The target is a putative chitinase from Sphingomonadaceae.

Target sequence, possibly a single domain: MDVRALQTAVGAKPDGVFGPVSFAALFQRCGASADRAAALAATAARYFAPYGIMDSPLRLAHFLGQVIHESGGFHYMEEIWGPTPAQQRYEGRADLGNSQPGDGKRYKGRGPIQITGRSNYRAYGQRLGIDLEGNPALAADPAIGLRIALEFWKMNGLNALADKDDVEGITHRINGGVNGLADRKAQLAKLKGWMR

Starting nanobody, numbered sequentially along the chain: QVQLVESGGGLVQAGGSLRLSCAASGSNFSIFIAGWYRQAPGKQRELVAAISTLGITNYADSVKGRFTISRDNAKNTVYLQMNSLKPGDTAVYYCNLERIGGSGFTEYWGQGTQVTVSS

Folding the sequences together gives this model.
């Protein structure tokens, strides 16, 4: 990746080190508030490279495009509880680990990839070294949510689909269909224009 | 879209065994919770077994210890091994895939396969 070119495109100093300041500029250009961009930037500076996200402009564009879509531009990070008919089906689901009364609501979807269910909170918590099962609201924290999104991306092999420029394949892996595909494509096209 | 095709149903004597298979067409199988439901004549459809993307299982109390759900993501297939079958297990068995969370979910159903357990 041409780091200096990317820094210029996002309005950061083109010093060849894509650190927290460069990531904050990137997230602000993606529409995050200054405070949220700073929180996301610290996490991105630490974790994007080890997850292979910085290995190409195509990987970075695909990852961010999906996260922007899934988070509504970094704003809403948890389900609004009704319950809806779909949410009513969360309660008592042993395959979700929702074995205790109230677990359906306690472990509702949170974060950019909407992890749902006690077992998923436990599994991602173990992978990240964070007690998400005991503190499920943390999954809606922007920085922790971004780490969960990175782990989901790795577990589902989405870098390989990004290398093939396969936005529809990635969308299917995230939601099982084509929900929001037009917006995901629009986000991707915008990001590709910055990451030449 | 995903299409689901069940197989392996049939007539079996009480105490016997059957193995149901459900082949999913499409590239997305690994992200779904996979399950088997059943419906006897005049009854509501009920969950028999489900297996999450993490391999965590859920069984109806009436089948615990007798039925085993498994999945093979490489073959896009979910299985139900049914042992010690009883006449009360007679039903149409349906394969299900679902993706839940957020503001919506995606769900697919098969056409069903008949299991008949004679006394």
């Amino acid at each position: 990746m041409d780091v200096r070119a990317l820094q210029t495109a996002v309005g950061a100093k083109p010093d060849g080190v894509f650190g927290p300041v460069s990531f904050a500029a990137l997230f602000q250009r993606c529409g995050a508030s200054a405070d949220r961009a700073a929180a996301l930037a610290a996490t991105a500076a630490r974790y994007f490279a080890p997850y292979g996200i910085m290995d190409s402009p195509l990987r970075l564009a695909h990852f961010l495009g999906q996260v922007i879509h899934e988070s509504g531009g970094f704003h809403y990070m948890e389900e609004i509880w009704g319950p809806t008919p779909a949410q009513q089906r969360y309660e008592g689901r042993a395959d979700l680990g929702n074995s205790q009364p109230g677990d359906g609501k306690r472990y509702k979807g949170r974060g950019p990839i909407q992890i749902t269910g006690r077992s998923n909170y436990r599994a991602y918590g173990q992978r990240l070294g964070i007690d998400l099962e005991g503190n499920p609201a943390l999954a809606a924290d922007p920085a922790i949510g971004l780490r969960i999104a990175l782990e989901f991306w790795k577990m589902n092999g989405l870098n390989a689909l990004a290398d093939k420029d396969d936005v529809e394949g990635i969308t299917h892996r995230i939601n099982g269909g084509v929900n929001g595909l037009a917006d995901r494509k629009a986000q991707l096209a915008k990001l590709k224009g910055w990451m030449r | 879209q995903v299409q689901l095709v069940e197989s392996g149903g049939g007539l079996v004597q009480a105490g016997g065994s059957l193995r149901l298979s459900c082949a999913a067409s499409g590239s997305n199988f690994s992200i779904f919770i996979a399950g088997w439901y059943r419906q006897a004549p005049g009854k509501q459809r009920e969950l028999v077994a489900a297996i999450s993307t993490l391999g965590i299982t859920n069984y109806a109390d009436s089948v615990k210890g007798r039925f085993t759900i498994s999945r093979d993501n490489a073959k896009n297939t979910v299985y139900l091994q049914m042992n010690s079958l009883k006449p009360g297990d007679t039903a149409v068995y349906y394969c299900n895939l679902e993706r839940i969370g957020g503001s919506g979910f995606t769900e697919y159903w098969g056409q069903g396969t008949q299991v008949t357990v004679s006394s």

All structures and effects on binding described here are computational predictions, not measurements.

## Design 1: position 31

With I31->T in the nanobody's CDR1, the modelled interface deteriorates. I31 packs against the target's R173, whereas the threonine variant cannot be placed on the target with confidence. Threonine keeps isoleucine's branching but is shorter and more polar, so it may cover less of the arginine's hydrocarbon stem. The starting nanobody remains the current lead.

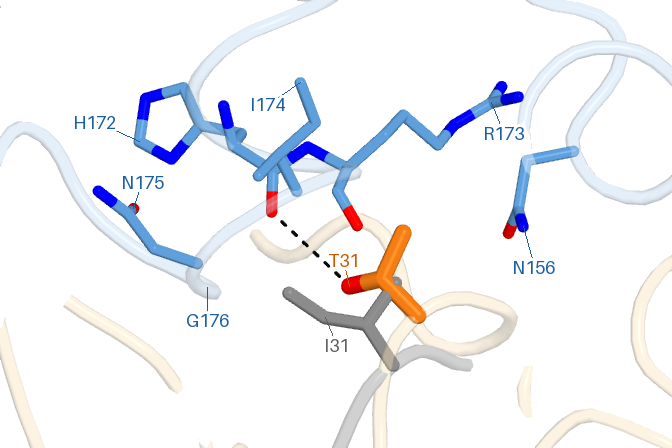
I31->T near the target's H172, R173 and G176, with the old side chain in gray, the new one in orange and target residues in blue. In every panel, a dashed line is a polar contact in that particular model; the text follows the consensus of the predictions, so the two can differ.

## Design 2: position 58

The CDR2 mutation N58->K is predicted to be deleterious. N58 rests on the target's A94 and D95 and hydrogen-bonds to D95. Lysine might seem a natural partner for that aspartate, yet no reliable pose emerges. Its long side chain may fit poorly this close to the target helix.

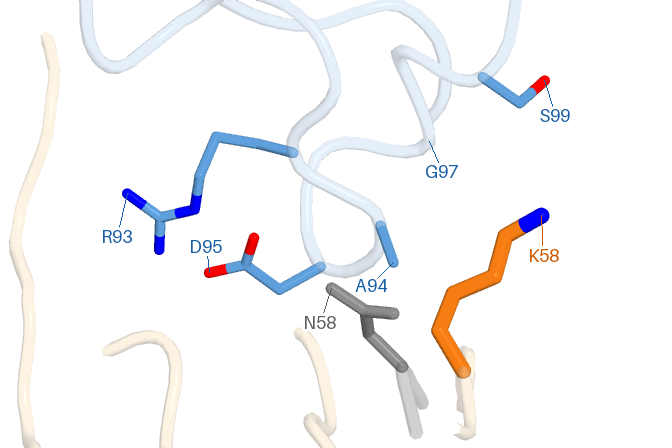
N58->K beside the target's R93, A94 and D95.

## Design 3: position 32

Predicted affinity decreases with F32->G in CDR1. The phenylalanine lies against the target's G176, a loop residue whose lack of a side chain leaves backbone exposed for a ring to cover. The mutation removes the ring and probably loosens CDR1 as well, and the binding mode becomes uncertain.

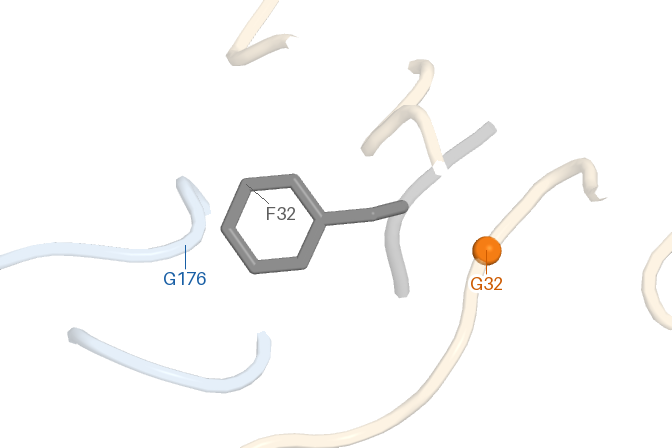
F32->G next to the target's G176.

## Design 4: position 31

When I31->L is introduced in CDR1, the modelled interface deteriorates. The original packing on the target's R173 gives way to an unreliable pose. Leucine matches isoleucine in size and hydrophobicity but branches farther from the backbone. Together with the threonine result, this suggests that the site needs both isoleucine's shape and its nonpolar bulk.

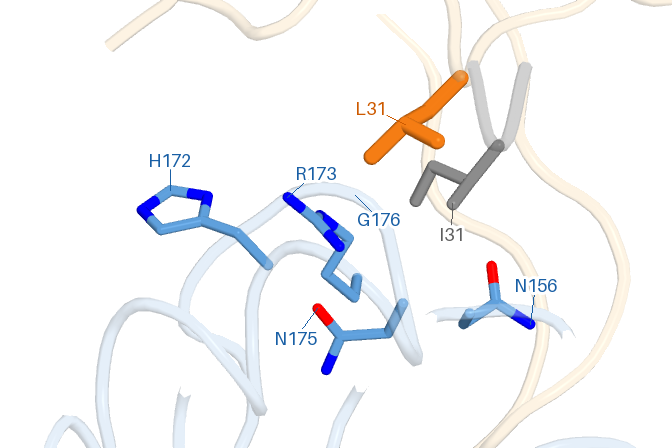
I31->L near the target's H172, R173 and G176.

## Design 5: position 33

I33->K, in CDR1, is predicted to be deleterious. I33 only grazes the target's R93, D95 and L96, so its contacts explain little, and the lysine variant has no dependable pose to inspect. One possibility is that a charge is poorly tolerated in a sheltered spot near the target's leucine and arginine.

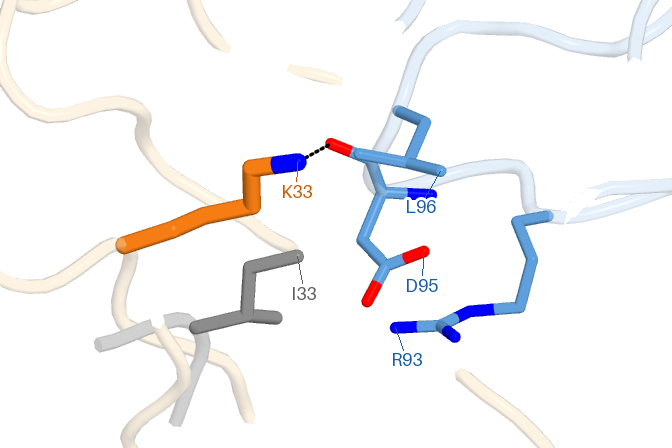
I33->K facing the target's R93, D95 and L96.

## Design 6: positions 54 and 105

Combining L54->N in CDR2 with F105->L in CDR3 decreases predicted affinity. In the current lead, L54 packs on the target's N120 and F105 on its A86. One mutation makes a nonpolar contact polar and the other shrinks an aromatic one. The model finds no convincing arrangement for the pair, and the loss cannot be assigned to either alone.

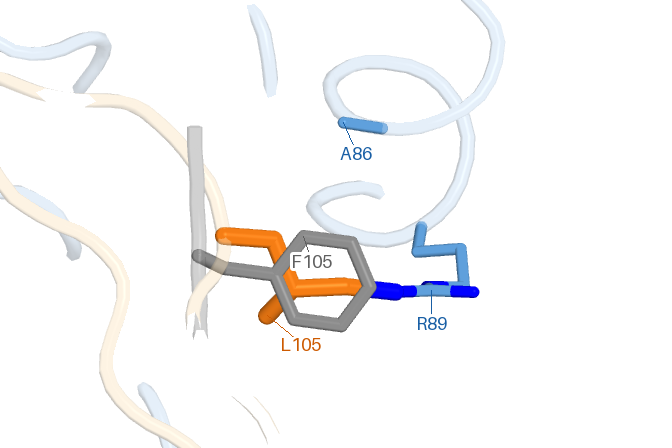
F105->L, one of the two mutations, near the target's A86 and R89.

## Design 7: position 50

With A50->R in CDR2, the modelled interface improves. Alanine only packs on the target's D95, whereas arginine forms a salt bridge with it and packs on both D95 and the target's R93. There are costs: the new positive charge sits close to R93, the nanobody's N58 loses its hydrogen bond to D95, and its F105 leaves the target's A86. The salt bridge and broader packing apparently outweigh these. This design becomes the current lead.

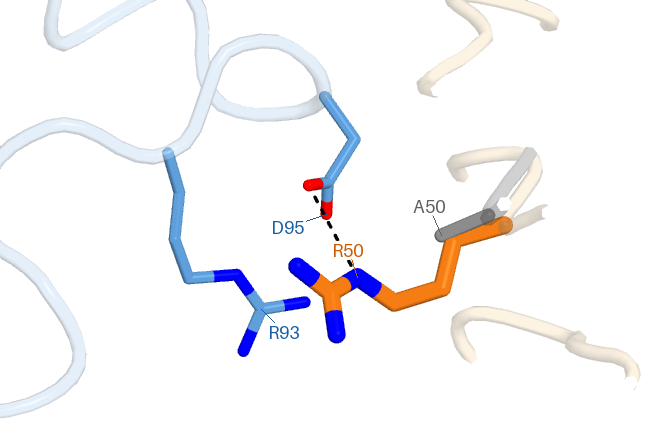
A50->R beside the target's R93 and D95.

## Design 8: position 50

Predicted affinity decreases sharply with R50->F. Phenylalanine offers bulk but cannot reproduce the arginine's salt bridge to the target's D95, and the complex is no longer modelled with confidence. The result suggests that size alone is not enough here: a rigid, nonpolar ring makes a poor neighbor for two charged target residues. R50 stays.

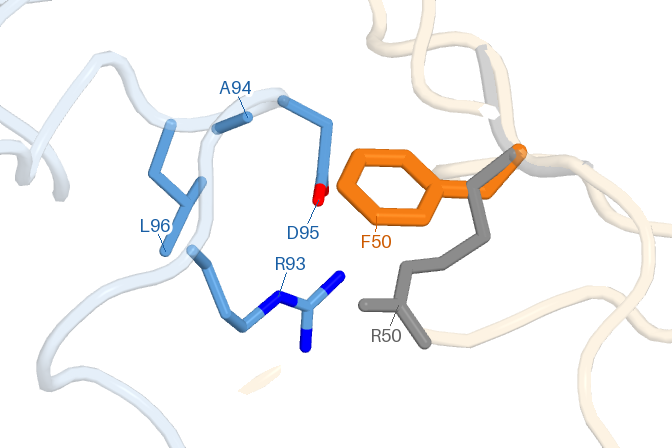
R50->F laid onto the earlier design's pose, near the target's R93, A94, D95 and L96.

## Design 9: position 52

S52->N in CDR2 is predicted to be strongly deleterious. The serine sits against the target's D95, which the nanobody's R50, I56 and N58 also touch. Asparagine is polar too, but larger, and its variant has no trustworthy pose. There may simply be little spare room around this aspartate.

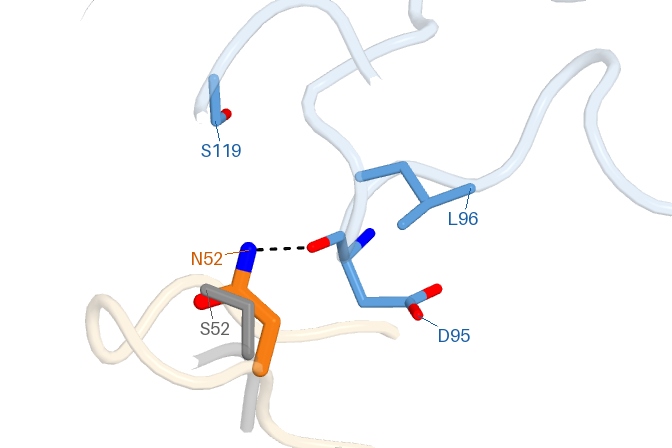
S52->N near the target's D95, L96 and S119.

## Design 10: position 56

The CDR2 mutation I56->E is predicted to be roughly neutral. Glutamate preserves isoleucine's packing on the target's D95 and adds a hydrogen bond to the target's S119. That bond may be offset by the cost of bringing two acidic groups near each other. The position appears tolerant, but the current lead keeps I56.

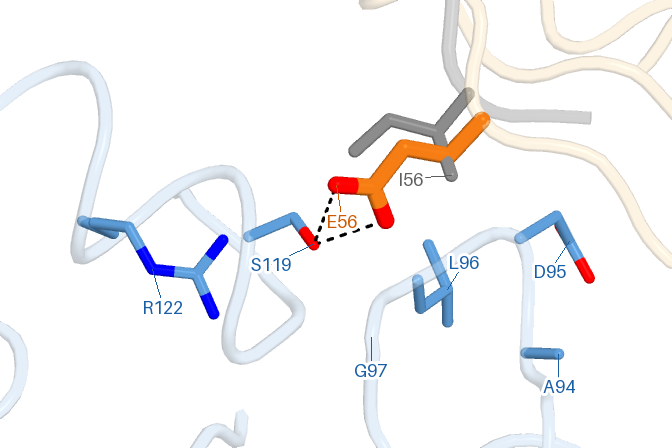
I56->E near the target's D95, S119 and R122.

## Design 11: position 99

The modelled interface deteriorates with R99->Y in CDR3. Arginine hydrogen-bonds to the backbone of the target's I174 and packs on N175. Tyrosine keeps both interactions and adds packing on I174, so the contacts do not explain the decline. Arginine's charge or flexibility may matter at this helix end.

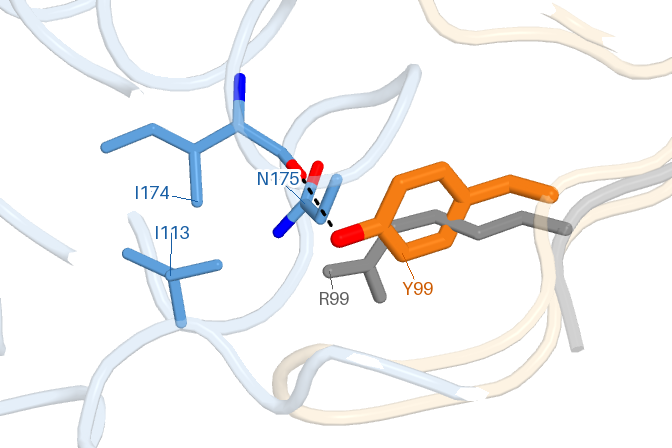
R99->Y beside the target's I113, I174 and N175.

## Design 12: positions 33 and 54

Together, I33->A in CDR1 and L54->I in CDR2 greatly decrease predicted affinity. In the current lead, I33 brushes the target's R93, D95 and L96, while L54 lies along a target helix at S119, N120 and A123. The double mutant's placement is uncertain. Alanine could leave a cavity and isoleucine's branching could spoil the fit to the helix, but these effects cannot be separated.

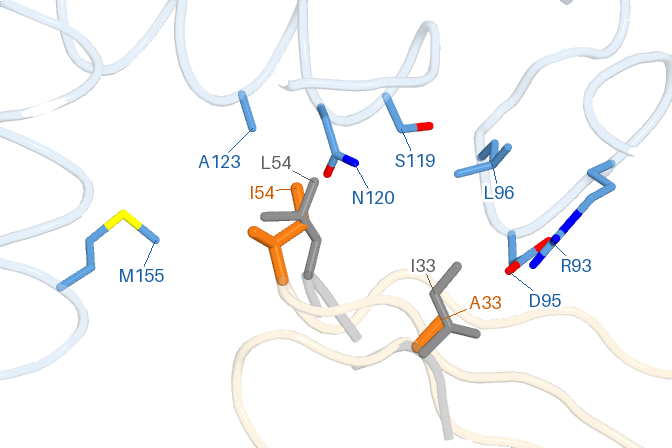
I33->A and L54->I near the target's R93, D95, L96, S119, N120 and A123.

## Design 13: positions 58 and 101

N58->P in CDR2, paired with G101->N in CDR3, is predicted to be highly deleterious. Beforehand, N58 packs on the target's A94 and D95, and the backbone of G101 hydrogen-bonds to the target's Y90. Afterward, no clear binding mode remains. Introducing proline and replacing glycine both restrict the shapes a backbone can take, so either or both could be responsible.

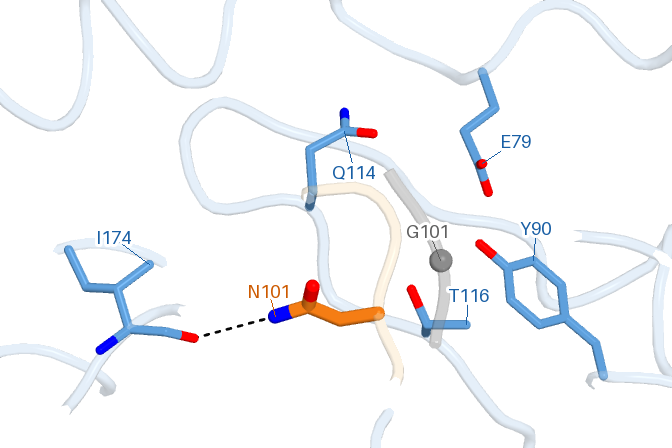
G101->N, one of the two mutations, near the target's Y90, Q114 and T116.

## Design 14: position 33

I33->K is tried again, now with R50 present, and the modelled interface deteriorates markedly. As before, light contacts with the target's R93, D95 and L96 give way to an unresolved pose. With the nanobody's R50 already paired to D95 and the target's R93 nearby, another positive charge may be especially hard to accommodate.

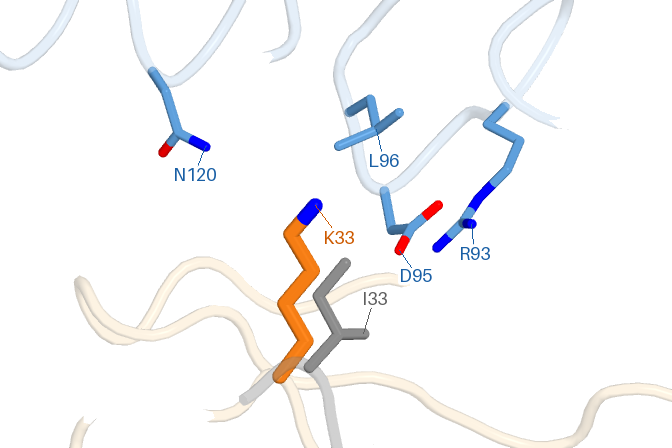
I33->K in the R50 background, near the target's R93, D95, L96 and N120.

## Design 15: positions 54 and 58

Predicted affinity decreases steeply when L54->I and N58->Y are combined in CDR2. The original residues pack on two target patches, L54 on S119, N120 and A123, and N58 on A94 and D95. The variant cannot be positioned reliably. Tyrosine may be too bulky, but L54->I also appears in design 12 and could contribute to both losses. Neither is tested alone.

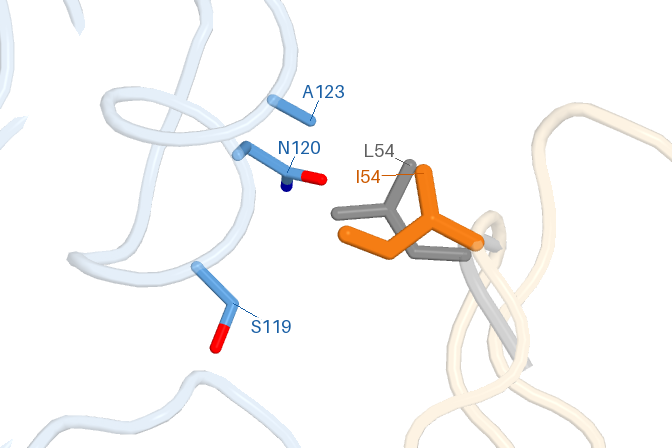
L54->I, one of the two mutations, against the target's S119, N120 and A123.

## Design 16: positions 27 and 28

The CDR1 pair S27->D and N28->I is predicted to be beneficial. S27 packs on and hydrogen-bonds to the target's H172, and the aspartate trades this for a salt bridge with the target's R173. N28 packs only on R173, while isoleucine spreads across H172, R173 and G176. The pair plausibly suits both parts of the arginine, with an acid for its charged tip and a nonpolar group for its stem, although the individual contributions are unknown. Both mutations join R50 in the current lead.

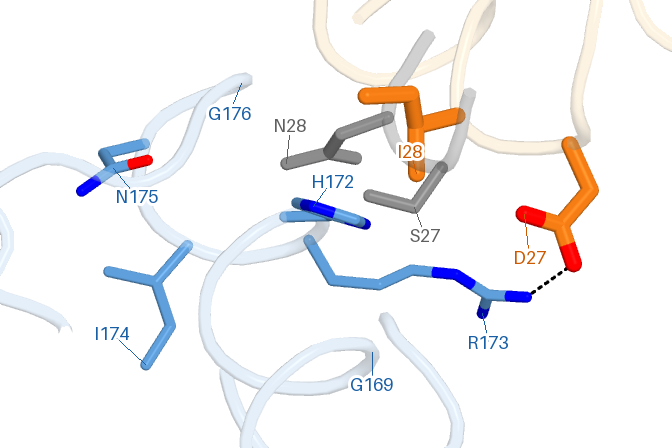
S27->D and N28->I beside the target's H172, R173 and G176.

## Design 17: position 58

With N58->G in CDR2, predicted affinity increases. In the current lead, N58 packs on the target's A94 and D95 and has regained its hydrogen bond to D95. Glycine makes only slight contact with either, so the contacts do not account for the gain. Removing the side chain may relieve crowding or let the backbone settle, which would also fit the poorer designs carrying lysine, proline or tyrosine here. G58 is carried forward.

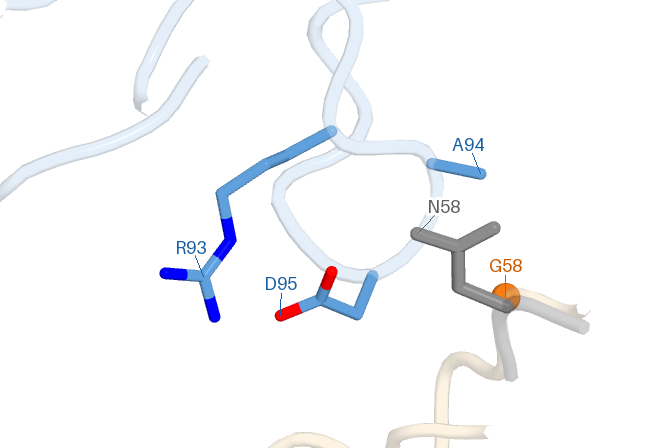
N58->G near the target's R93, A94 and D95.

## Design 18: position 104

G104->Q in CDR3 leaves the modelled interface essentially unchanged. Glycine lies at the fringe of the target's N175 and N179, and glutamine packs on N179. An added contact by a flexible polar side chain may be worth little at the edge of the site. The current lead keeps G104.

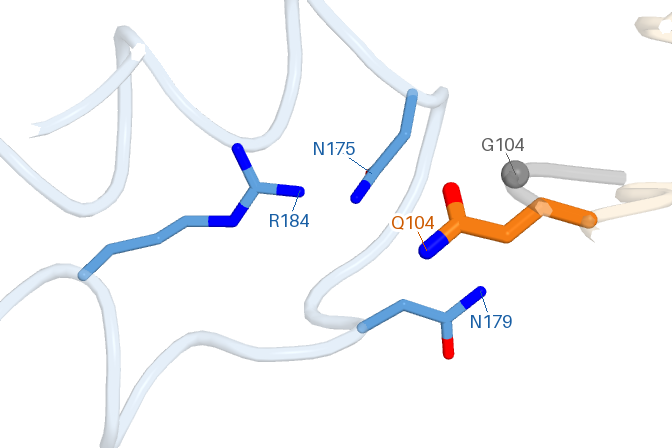
G104->Q near the target's N175, N179 and R184.

## What the target wants from a binder

The best design overall is design 17, which carries S27->D, N28->I, A50->R and N58->G. Its modelled interface is much better than the starting one, though the prediction is only moderately confident.

Final nanobody: QVQLVESGGGLVQAGGSLRLSCAASGDIFSIFIAGWYRQAPGKQRELVARISTLGITGYADSVKGRFTISRDNAKNTVYLQMNSLKPGDTAVYYCNLERIGGSGFTEYWGQGTQVTVSS

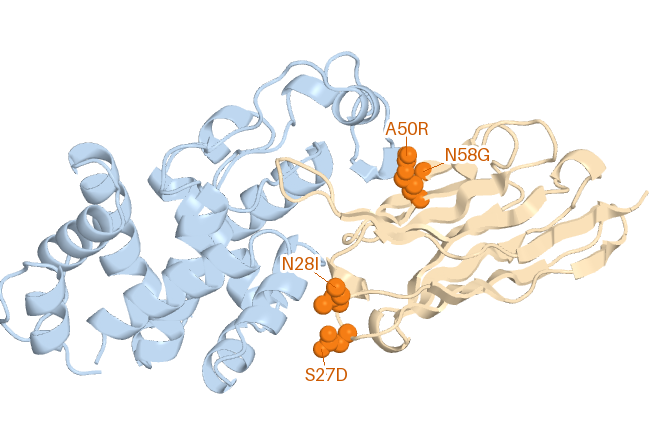
The final complex, with the target in pale blue, the nanobody in pale orange and the side chains that differ from the start as orange spheres.

The predictions favor charge pairing supported by close packing at two target patches. At the target's D95, they favor arginine at nanobody position 50, a small serine at 52 and glycine at 58, while 56 accepts isoleucine or glutamate. Around the target's H172, R173 and G176, they favor aspartate at 27 together with isoleucine at 28, along with the original I31 and F32. L54, on the target's S119, N120 and A123, is worth retaining, though it is never mutated alone.

CDR3 supplies much of the remaining modelled interface. Its R99, T106 and Y108 hydrogen-bond to the backbone of the target's I174, N175 and G176, respectively, with arginine preferred over tyrosine at 99. The nanobody's E98 pairs with the target's R93, I100 packs on Y90 and L96, and the backbone of G102 hydrogen-bonds to Q114. Of these CDR3 positions, only 99 is tested.

The predictions argue against lysine at nanobody positions 33 or 58, phenylalanine at 50, asparagine at 52, removing the ring at 32, and even conservative changes at 31. Extra contacts at 56, 99 and 104 bring no predicted gain, so a side chain's fit and charge appear to matter more than how much of the target it touches.